# Nanobody substitutions against a VapC family toxin

The target is a type II toxin-antitoxin system VapC family toxin from Bacteroidota.

Target sequence: MILLDTNILIEIIRKNGEIIRKCDDLGTSNLAISSITRYEFLLGSRDKKSFTDNLRFVGKFQTIPINEEIDMVFSHLCEKYALSHRPSIPDILIAATVLHHAYLLYTLNTRDFRFIPDIQFVI

Starting nanobody, numbered sequentially like the target: QVQLQESGGGLVQPGGSLRLSCAASGTNVGSYIMGWYRQAPGKERELVASIFSDGSTIYAESVEGRFTISRDNVKNTLYLQMNSLKPEDTAMYYCRDLKYDSWGQGTQVTVSS

Here is the predicted structure of the unmutated complex.
Amino acid sequence: MILLDTNILIEIIRKNGEIIRKCDDLGTSNLAISSITRYEFLLGSRDKKSFTDNLRFVGKFQTIPINEEIDMVFSHLCEKYALSHRPSIPDILIAATVLHHAYLLYTLNTRDFRFIPDIQFVI
Amino acid sequence: QVQLQESGGGLVQPGGSLRLSCAASGTNVGSYIMGWYRQAPGKERELVASIFSDGSTIYAESVEGRFTISRDNVKNTLYLQMNSLKPEDTAMYYCRDLKYDSWGQGTQVTVSS
């Protein structure tokens, strides 16, 4: 299973051919998004029409909920790295999700995650 | 191929201690996050403890202060030291390698007077 970051979803909407081909090669049934990514993307909508279109778009992906075990990993990562790296909350929730489920992470910003041990990336 | 073999379960009185072992092959216990999970009858499998490649650890709130996860990279073995055992700790305990998402067959822990 491969978890997509928000920046990947944005590039798909922008019809980035390289990103779309990569997702097709990975297999669309293997692609998922975190609940935080789903709502981050939806909250970026400008009006009712774009919200409806975006809701339809994110509905194509399996949404992975945040559970108690993901929250435990998230809390640990926040406590450990808050001052040293000042990571964003969405990024740490995504990291906790991939670590808990043993997923691969597909993101354009692997640099933002490298300080976290044991994350496996899509190249 | 990854193989994980748990051992060290058994019957113990409340307040007792057990040490679980997970012998690994086809993977390196020190190179990636590993965990202990448990499943009581009629309940879902839950995380007990995890250890990251950098040695940092996470514990379920119900076991914090009583259980200790560790590993021996030379023996390629993951451990769970369980102290101050309670009847609520009665479960099948599983070792998991998260790099390959592989599970052991489990070892039973029963805490009963």
């Amino acid at each position: 299973m491969i978890l997509l970051d928000t920046n990947i979803l944005i590039e798909i909407i922008r019809k980035n051919g390289e990103i779309i081909r990569k997702c097709d090669d990975l297999g669309t049934s293997n692609l998922a998004i975190s609940s935080i990514t789903r709502y981050e993307f939806l909250l970026g909508s400008r009006d009712k029409k774009s919200f409806t279109d975006n809701l339809r778009f994110v509905g194509k992906f399996q949404t992975i909920p945040i559970n108690e075990e993901i929250d435990m990993v998230f809390s640990h990562l926040c406590e450990k790295y808050a001052l040293s790296h000042r990571p964003s909350i969405p990024d740490i929730l995504i990291a906790a999700t991939v670590l808990h489920h043993a997923y691969l992470l597909y993101t354009l910003n692997t640099r933002d995650f490298r300080f976290i041990p044991d994350i496996q990336f899509v190249i | 191929q990854v193989q994980l073999q748990e051992s060290g379960g058994g019957l113990v009185q409340p307040g007792g201690s057990l040490r679980l072992s997970c012998a690994a092959s086809g993977t390196n216990v020190g190179s990636y996050i590993m965990g202990w999970y448990r499943q009581a009858p009629g309940k879902e499998r839950e995380l007990v403890a995890s250890i990251f490649s950098d040695g940092s650890t996470i514990y379920a709130e119900s076991v914090e202060g009583r259980f200790t996860i560790s590993r021996d990279n030379v023996k390629n073995t993951l451990y769970l030291q369980m102290n101050s055992l309670k009847p609520e700790d009665t479960a099948m305990y599983y070792c998991r390698d998260l790099k390959y998402d592989s599970w052991g067959q489990g070892t039973q822990v029963t805490v009963s007077s």

All structures and effects here are computed rather than measured, and each effect comes from comparing predicted interfaces.

## Tyr59→Phe

The binder's Tyr59, in CDR2, only grazes the target's Met72. In the presence of Tyr59→Phe, predicted binding appears essentially unaffected. Phe59 makes the same faint contact, so the hydroxyl probably contributes little. The starting design remains the parent sequence.

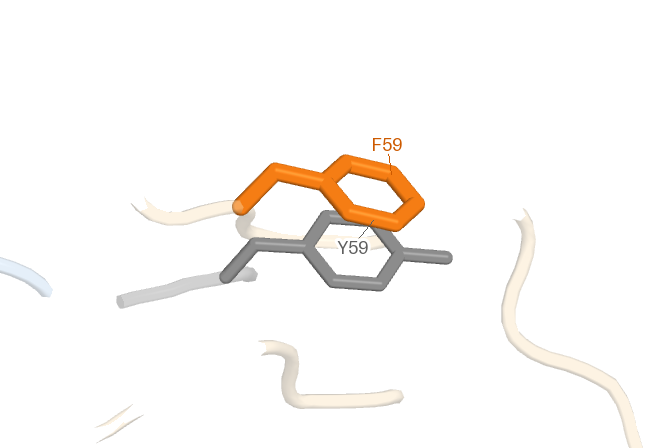
Tyr59→Phe, with the old side chain gray and the new one orange; target residues, blue in these close-ups, are too distant to be drawn here. Only one of the repeated predictions is pictured each time, with dashes for its possible hydrogen bonds; the text goes by what most predictions agree on, which may be fewer bonds.

## Ser56→Asp and Leu98→Tyr

Ser56 in CDR2 hydrogen-bonds to the target's His76 and Lys80, while Leu98 in CDR3 brushes its Leu99, His100 and Ala102. Here the two substitutions raise predicted binding, and this mutant becomes the parent sequence.

Asp56 keeps the His76 bond and forms a salt bridge with Lys80. Tyr98 rests against His100, while the binder's Phe52 loses contact with His76. Charge pairing and closer packing are both plausible gains, but neither substitution can be credited alone.

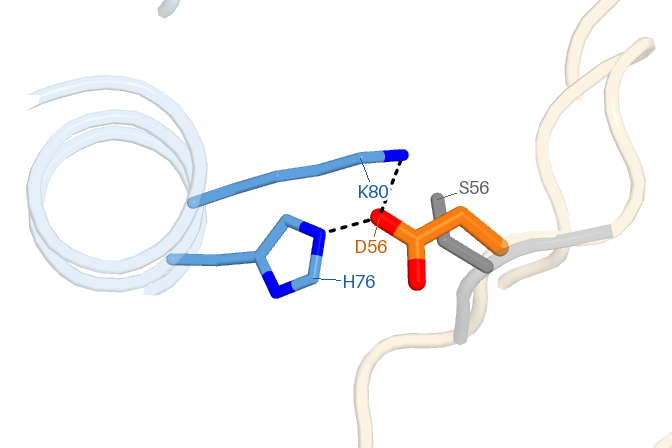
Ser56→Asp beside the target's His76 and Lys80.

## Tyr98→Val

The binder's Tyr98 lies against the target's His100. In silico, Tyr98→Val should not appreciably alter affinity, and the parent sequence is kept. Val98 only skims the target's Leu99, His100 and Ala102. The binder also loses Phe52's contact with the target's Pro117 and Arg96's bond to the His100 backbone. These losses leave the tie unexplained, but a ring at position 98 seems dispensable.

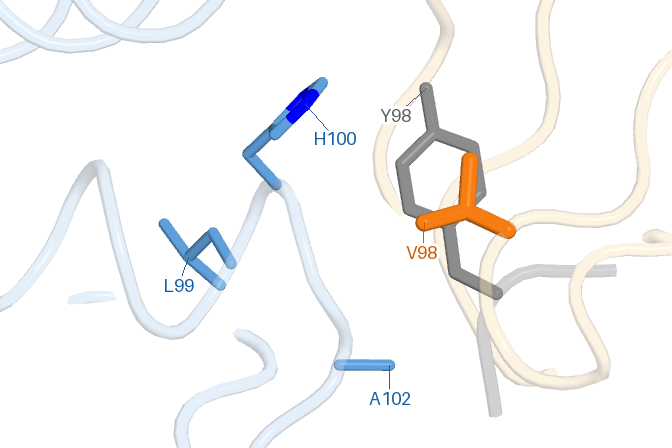
Tyr98→Val with the target's Leu99, His100 and Ala102.

## Ser53→Arg and Ile58→His

In CDR2, Ser53 hydrogen-bonds to the target's Asp118 through both backbone and side chain, and Ile58 nestles against its Met72, Val73 and His76. Together, Ser53→Arg and Ile58→His make predicted binding far weaker, and the mutant is dropped. The model cannot place it reliably on the target. Arginine may crowd a site suited to serine, or histidine may fit the largely nonpolar patch poorly; the pair cannot tell us which.

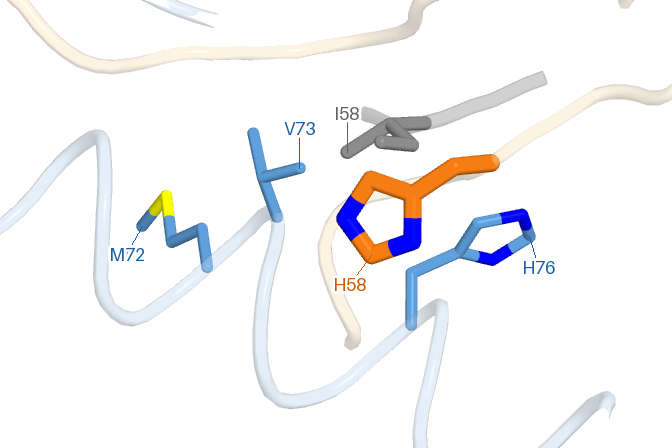
Ile58→His with the target's Met72, Val73 and His76.

## Tyr98→Arg

The parent's Tyr98 ring contacts the target's His100. In the presence of Tyr98→Arg, modelled binding appears diminished, so tyrosine stays. Arg98 hydrogen-bonds to His100, but the binder's Arg96 loses its bond to that residue's backbone, and Phe52 trades the target's Pro117 for His76. Valine incurs the same losses without penalty, so the cost may come from placing a long, charged side chain here.

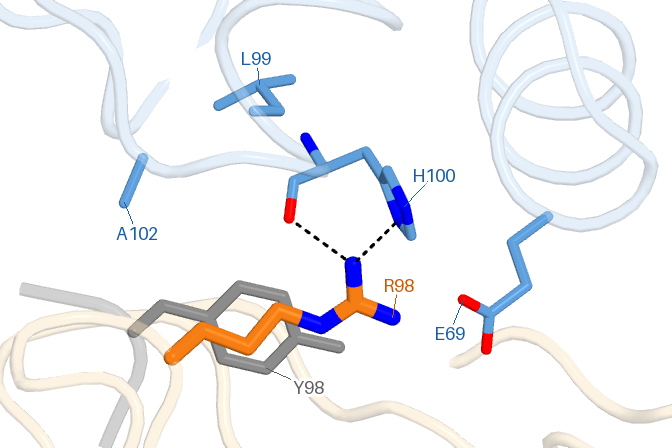
Tyr98→Arg with the target's Glu69, Leu99, His100 and Ala102.

## Ile33→Val

Ile33, in CDR1, makes a backbone hydrogen bond to the target's Asp118. Here Ile33→Val lowers predicted binding and is not retained. The bond survives, so the contacts do not explain the decline. The smaller side chain may simply fill the space less well.

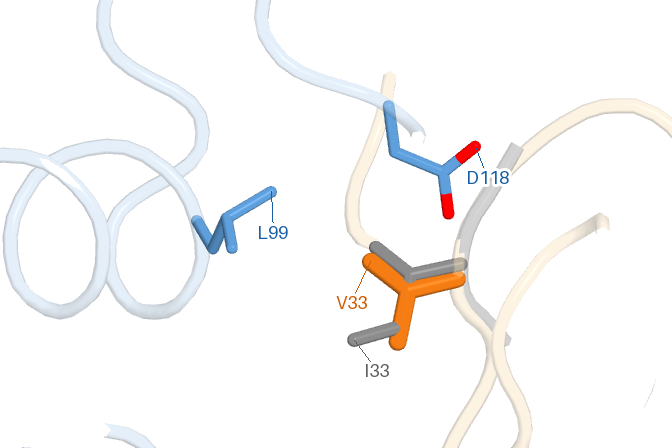
Ile33→Val near the target's Leu99 and Asp118.

## Ile58→Thr

The binder's Ile58 covers the target's Met72, Val73 and His76. In silico, Ile58→Thr should lower affinity greatly, and the parent sequence stands. Thr58 reaches only His76. Although the binder's Phe52 and Tyr98 pick up the target's Leu77 and Leu99, respectively, this apparently cannot replace hydrophobic contact with Met72 and Val73.

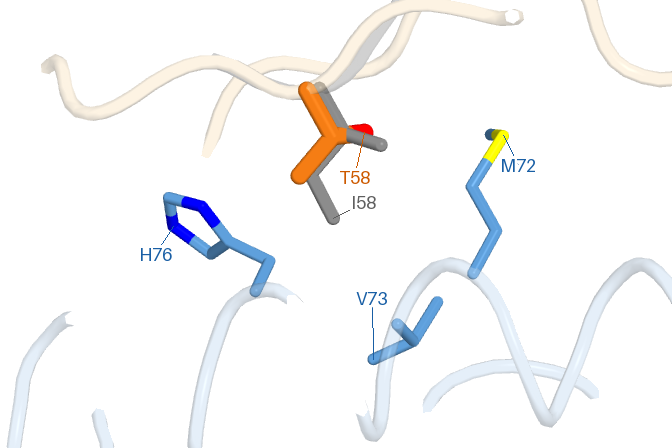
Ile58→Thr with the target's Met72, Val73 and His76.

## Ser53→Thr and Tyr98→Glu

The binder's Ser53 hydrogen-bonds to the target's Asp118, and Tyr98 leans on its His100. These substitutions together make predicted binding much weaker, and neither is kept. No dependable bound arrangement emerges. Threonine's extra methyl could disturb the Asp118 bonds, or glutamate's charge could be unwelcome near His100, but their effects cannot be separated.

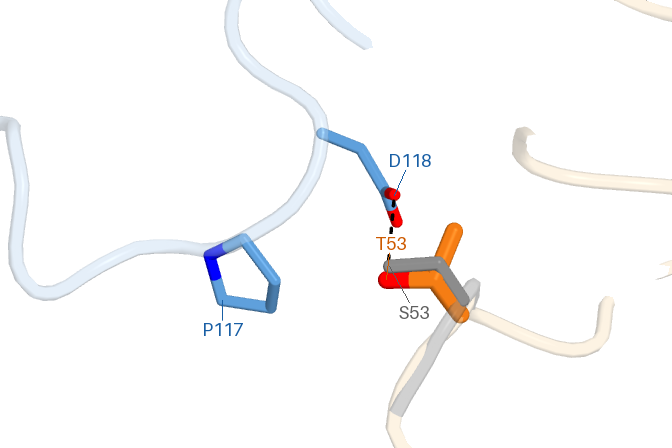
Ser53→Thr with the target's Pro117 and Asp118.

## Asp56→Thr

The binder's Asp56 hydrogen-bonds to the target's His76 and forms a salt bridge with Lys80. In the presence of Asp56→Thr, computed binding appears diminished, so aspartate stays. Thr56 still touches Lys80 but makes neither polar interaction. The binder's Asp54 also loses its salt bridge to Lys80, while Phe52 gains contact with the target's Asp118. Negative charge facing this lysine therefore seems valuable.

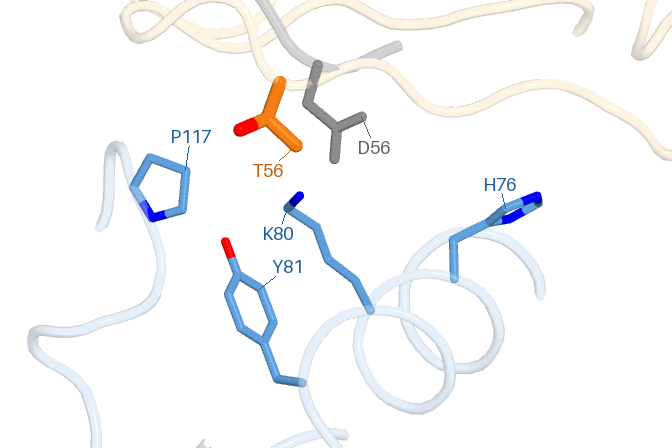
Asp56→Thr with the target's His76, Lys80, Tyr81 and Pro117.

## Tyr98→Phe

The binder's Tyr98 sits against the target's His100. Here Tyr98→Phe lowers predicted binding, and the parent sequence is unchanged. Phe98 touches both His100 and the target's Leu99, so the contacts offer no explanation. The missing hydroxyl is not a sufficient reason either, since valine also lacks it and is tolerated.

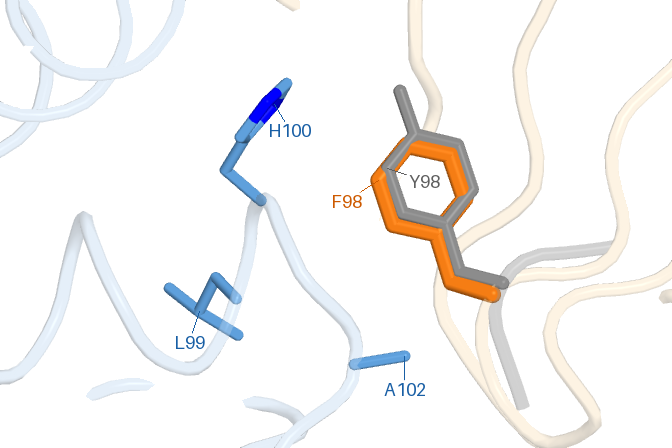
Tyr98→Phe with the target's Leu99, His100 and Ala102.

## Ser53→Pro

The binder's Ser53 engages the target's Asp118 with its backbone and its hydroxyl. In silico, Ser53→Pro should lower affinity sharply, and it is discarded. The position of the bound nanobody becomes uncertain. Proline has neither a hydroxyl nor a backbone NH, and it constrains the loop. Together with the earlier paired substitutions, this suggests that the site depends on serine's small size and hydrogen-bonding geometry.

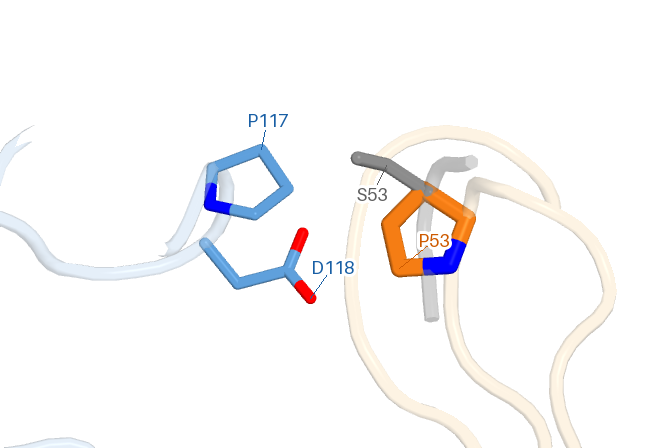
Ser53→Pro with the target's Pro117 and Asp118.

## Ile58→Glu

The binder's Ile58 fits against Met72, Val73 and His76 on a target helix. Ile58→Glu makes predicted binding far weaker, so isoleucine stays. The model finds no convincing complex. Burying a carboxylate against methionine and valine is probably costly, and every more polar replacement tried here accompanies a large predicted loss.

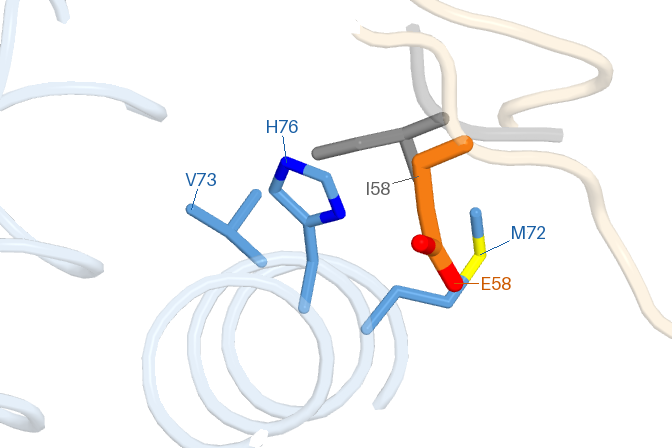
Ile58→Glu with the target's Met72, Val73 and His76.

## Tyr32→Phe

In the parent sequence, Tyr32 of CDR1 lies against the target's Asp118 and Gln120, without the hydrogen bonds it makes in the starting design. In the presence of Tyr32→Phe, predicted binding appears enhanced, and this mutant becomes the parent sequence.

Phe32 keeps both contacts. Elsewhere, the binder's Tyr98 gains the target's Leu99 and the binder's Asp101 gains its Ala102, while Asp54 loses contact with the target's Pro117. Removing a hydroxyl that lacks a partner on the target may let the ring and nearby CDR3 settle more closely.

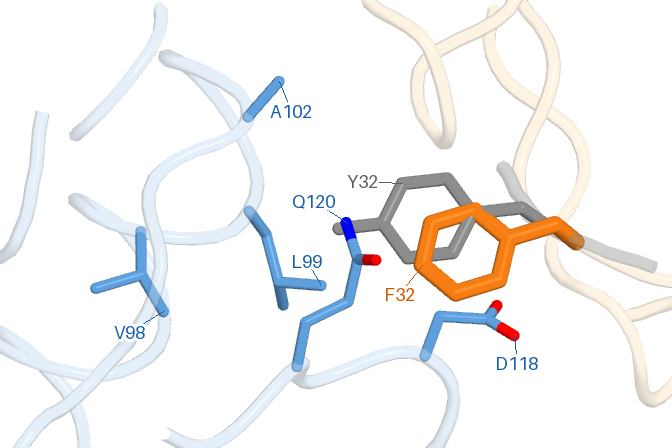
Tyr32→Phe with the target's Val98, Leu99, Ala102, Asp118 and Gln120.

## Arg96→Gln

Arg96, in CDR3, hydrogen-bonds to the backbone of the target's His100. Here Arg96→Gln lowers predicted binding greatly and is not carried forward. Gln96 makes no lasting contact with the target. His100 lies near the end of a helix, where exposed carbonyls could suit arginine's long reach and positive charge.

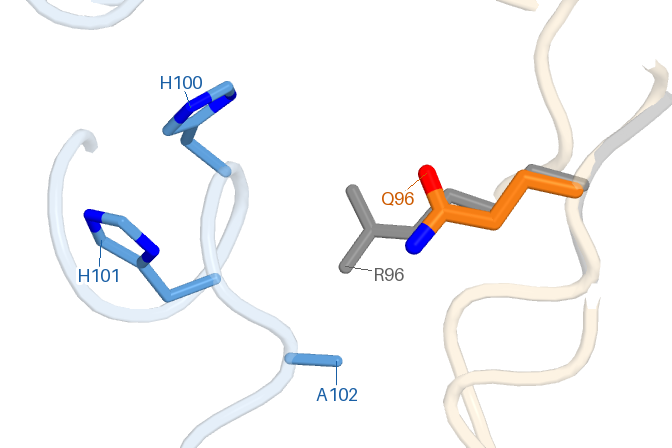
Arg96→Gln with the target's His100, His101 and Ala102.

## Tyr98→Met

The binder's Tyr98 now touches the target's Leu99 and His100. In silico, Tyr98→Met should lower affinity, so tyrosine is retained. Met98 keeps only the His100 contact. Losing Leu99 may contribute, but phenylalanine reaches that residue and still fares worse, so no simple packing rule accounts for this position.

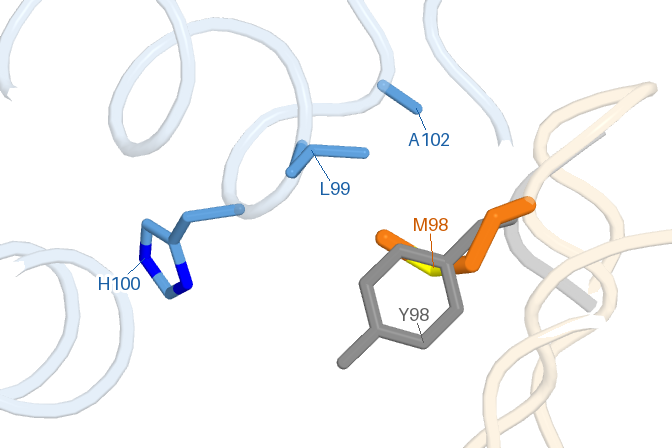
Tyr98→Met with the target's Leu99, His100 and Ala102.

## Arg96→Tyr

The binder's Arg96 reaches the target's His100 backbone with a hydrogen bond. Arg96→Tyr makes modelled binding much weaker, and the parent sequence stands. Tyr96 merely brushes the target's Ala102, and the binder's Asp101 loses its contact with that residue. As with glutamine, being able to donate a hydrogen bond seems insufficient without arginine's shape and charge.

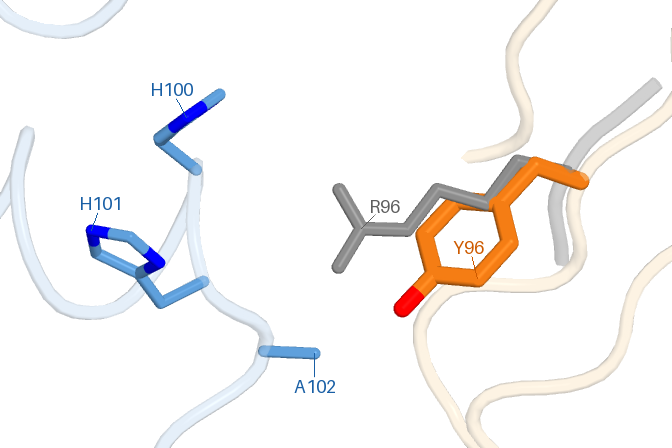
Arg96→Tyr with the target's His100, His101 and Ala102.

## Ile33→Tyr

The binder's Ile33 rests against the target's Asp118 and bonds to it through the backbone. In the presence of Ile33→Tyr, predicted binding appears enhanced, and the mutant becomes the parent sequence.

Tyr33 preserves those interactions and extends to the target's Leu99. The binder's Tyr37, Asp56 and Tyr98 also gain packing against the target's His100, His76 and Ala102, respectively. Since the smaller valine fares worse, the ring probably fills space that isoleucine leaves open.

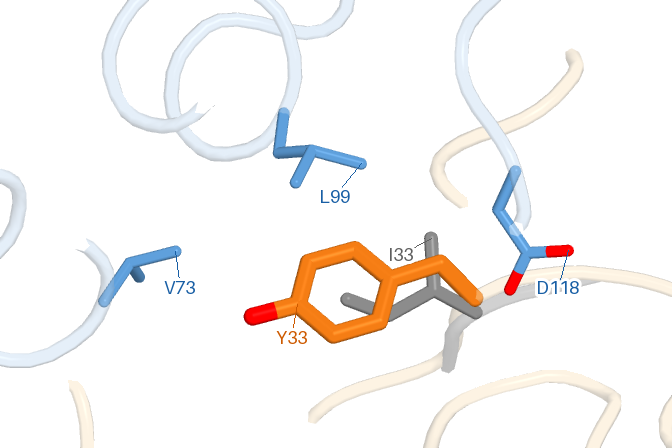
Ile33→Tyr with the target's Val73, Leu99 and Asp118.

## Phe32→Arg

The binder's Phe32 lies across the target's Asp118 and Gln120. Here Phe32→Arg lowers predicted binding, so phenylalanine stays. Despite its opposite charge, Arg32 only grazes Asp118, and the neighboring Tyr33 loses its backbone bond to that residue. The binder's Phe52 gains the target's His76 and Leu77, apparently without compensating. A flat, nonpolar ring seems to suit this site better than a flexible cation.

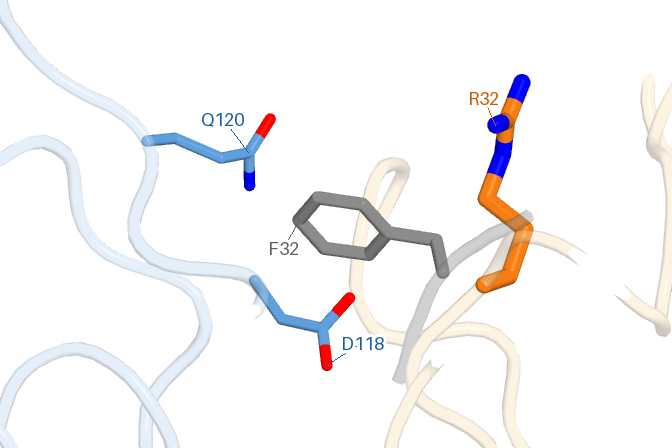
Phe32→Arg with the target's Asp118 and Gln120.

## Thr57→Val

Thr57, in CDR2, has only glancing contact with the target's His76. In silico, Thr57→Val should leave affinity about the same, and the parent sequence is kept. Val57 is equally peripheral, which probably explains the tolerance. A new hydrogen bond from the binder's Tyr37 to the target's His100 brings no clear benefit.

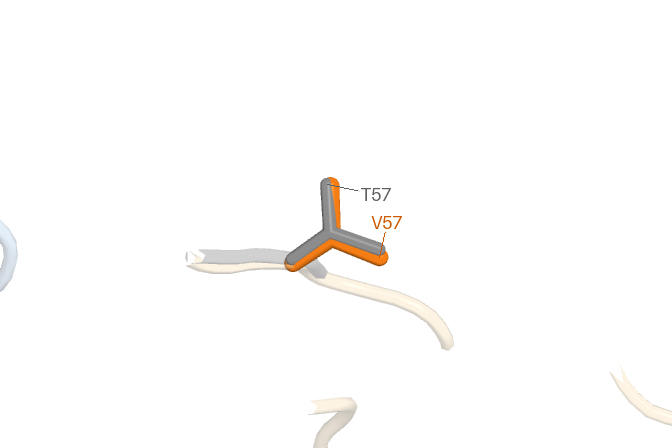
Thr57→Val, with no target residue near enough to be drawn.

## The final design and what the predictions favor

The best design carries Tyr32→Phe, Ile33→Tyr, Ser56→Asp and Leu98→Tyr. It is predicted to bind far better than the starting nanobody, with a confidently modelled interface.

Final sequence: QVQLQESGGGLVQPGGSLRLSCAASGTNVGSFYMGWYRQAPGKERELVASIFSDGDTIYAESVEGRFTISRDNVKNTLYLQMNSLKPEDTAMYYCRDYKYDSWGQGTQVTVSS

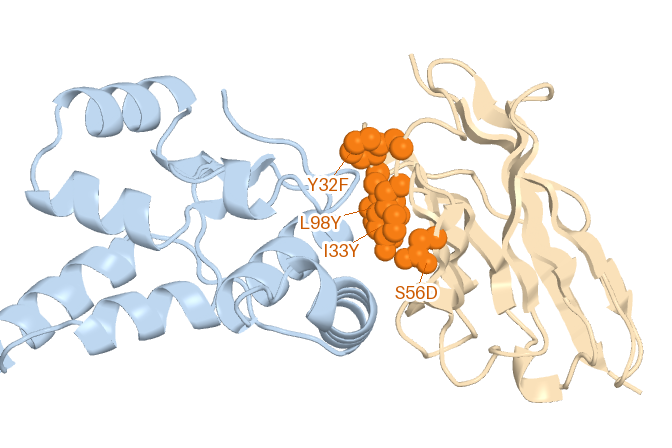
The final complex, with the target pale blue, the binder pale orange and side chains that differ from the start shown as orange spheres.

Around the target's Asp118, the predictions favor Ser53 for hydrogen bonding, a nonpolar ring at binder position 32, and tyrosine at 33, which also reaches the target's Leu99. Along the target's helix, they favor hydrophobic Ile58 against Val73 and His76, and acidic Asp56 alongside Asp54 facing Lys80. At the target's His100, they favor Arg96 for its bond to the backbone and tyrosine at binder position 98, where valine does about as well in an earlier parent sequence.

The binder's Leu47 and Phe52 also contribute contacts, but their preferences are untested. Peripheral positions 57 and 59 tolerate the conservative changes tried.

The largest predicted losses argue against proline at binder position 53, polar or charged residues at 58, and replacing Arg96. The predictions also disfavor arginine at 32, valine at 33, threonine at 56, and arginine, phenylalanine or methionine at 98.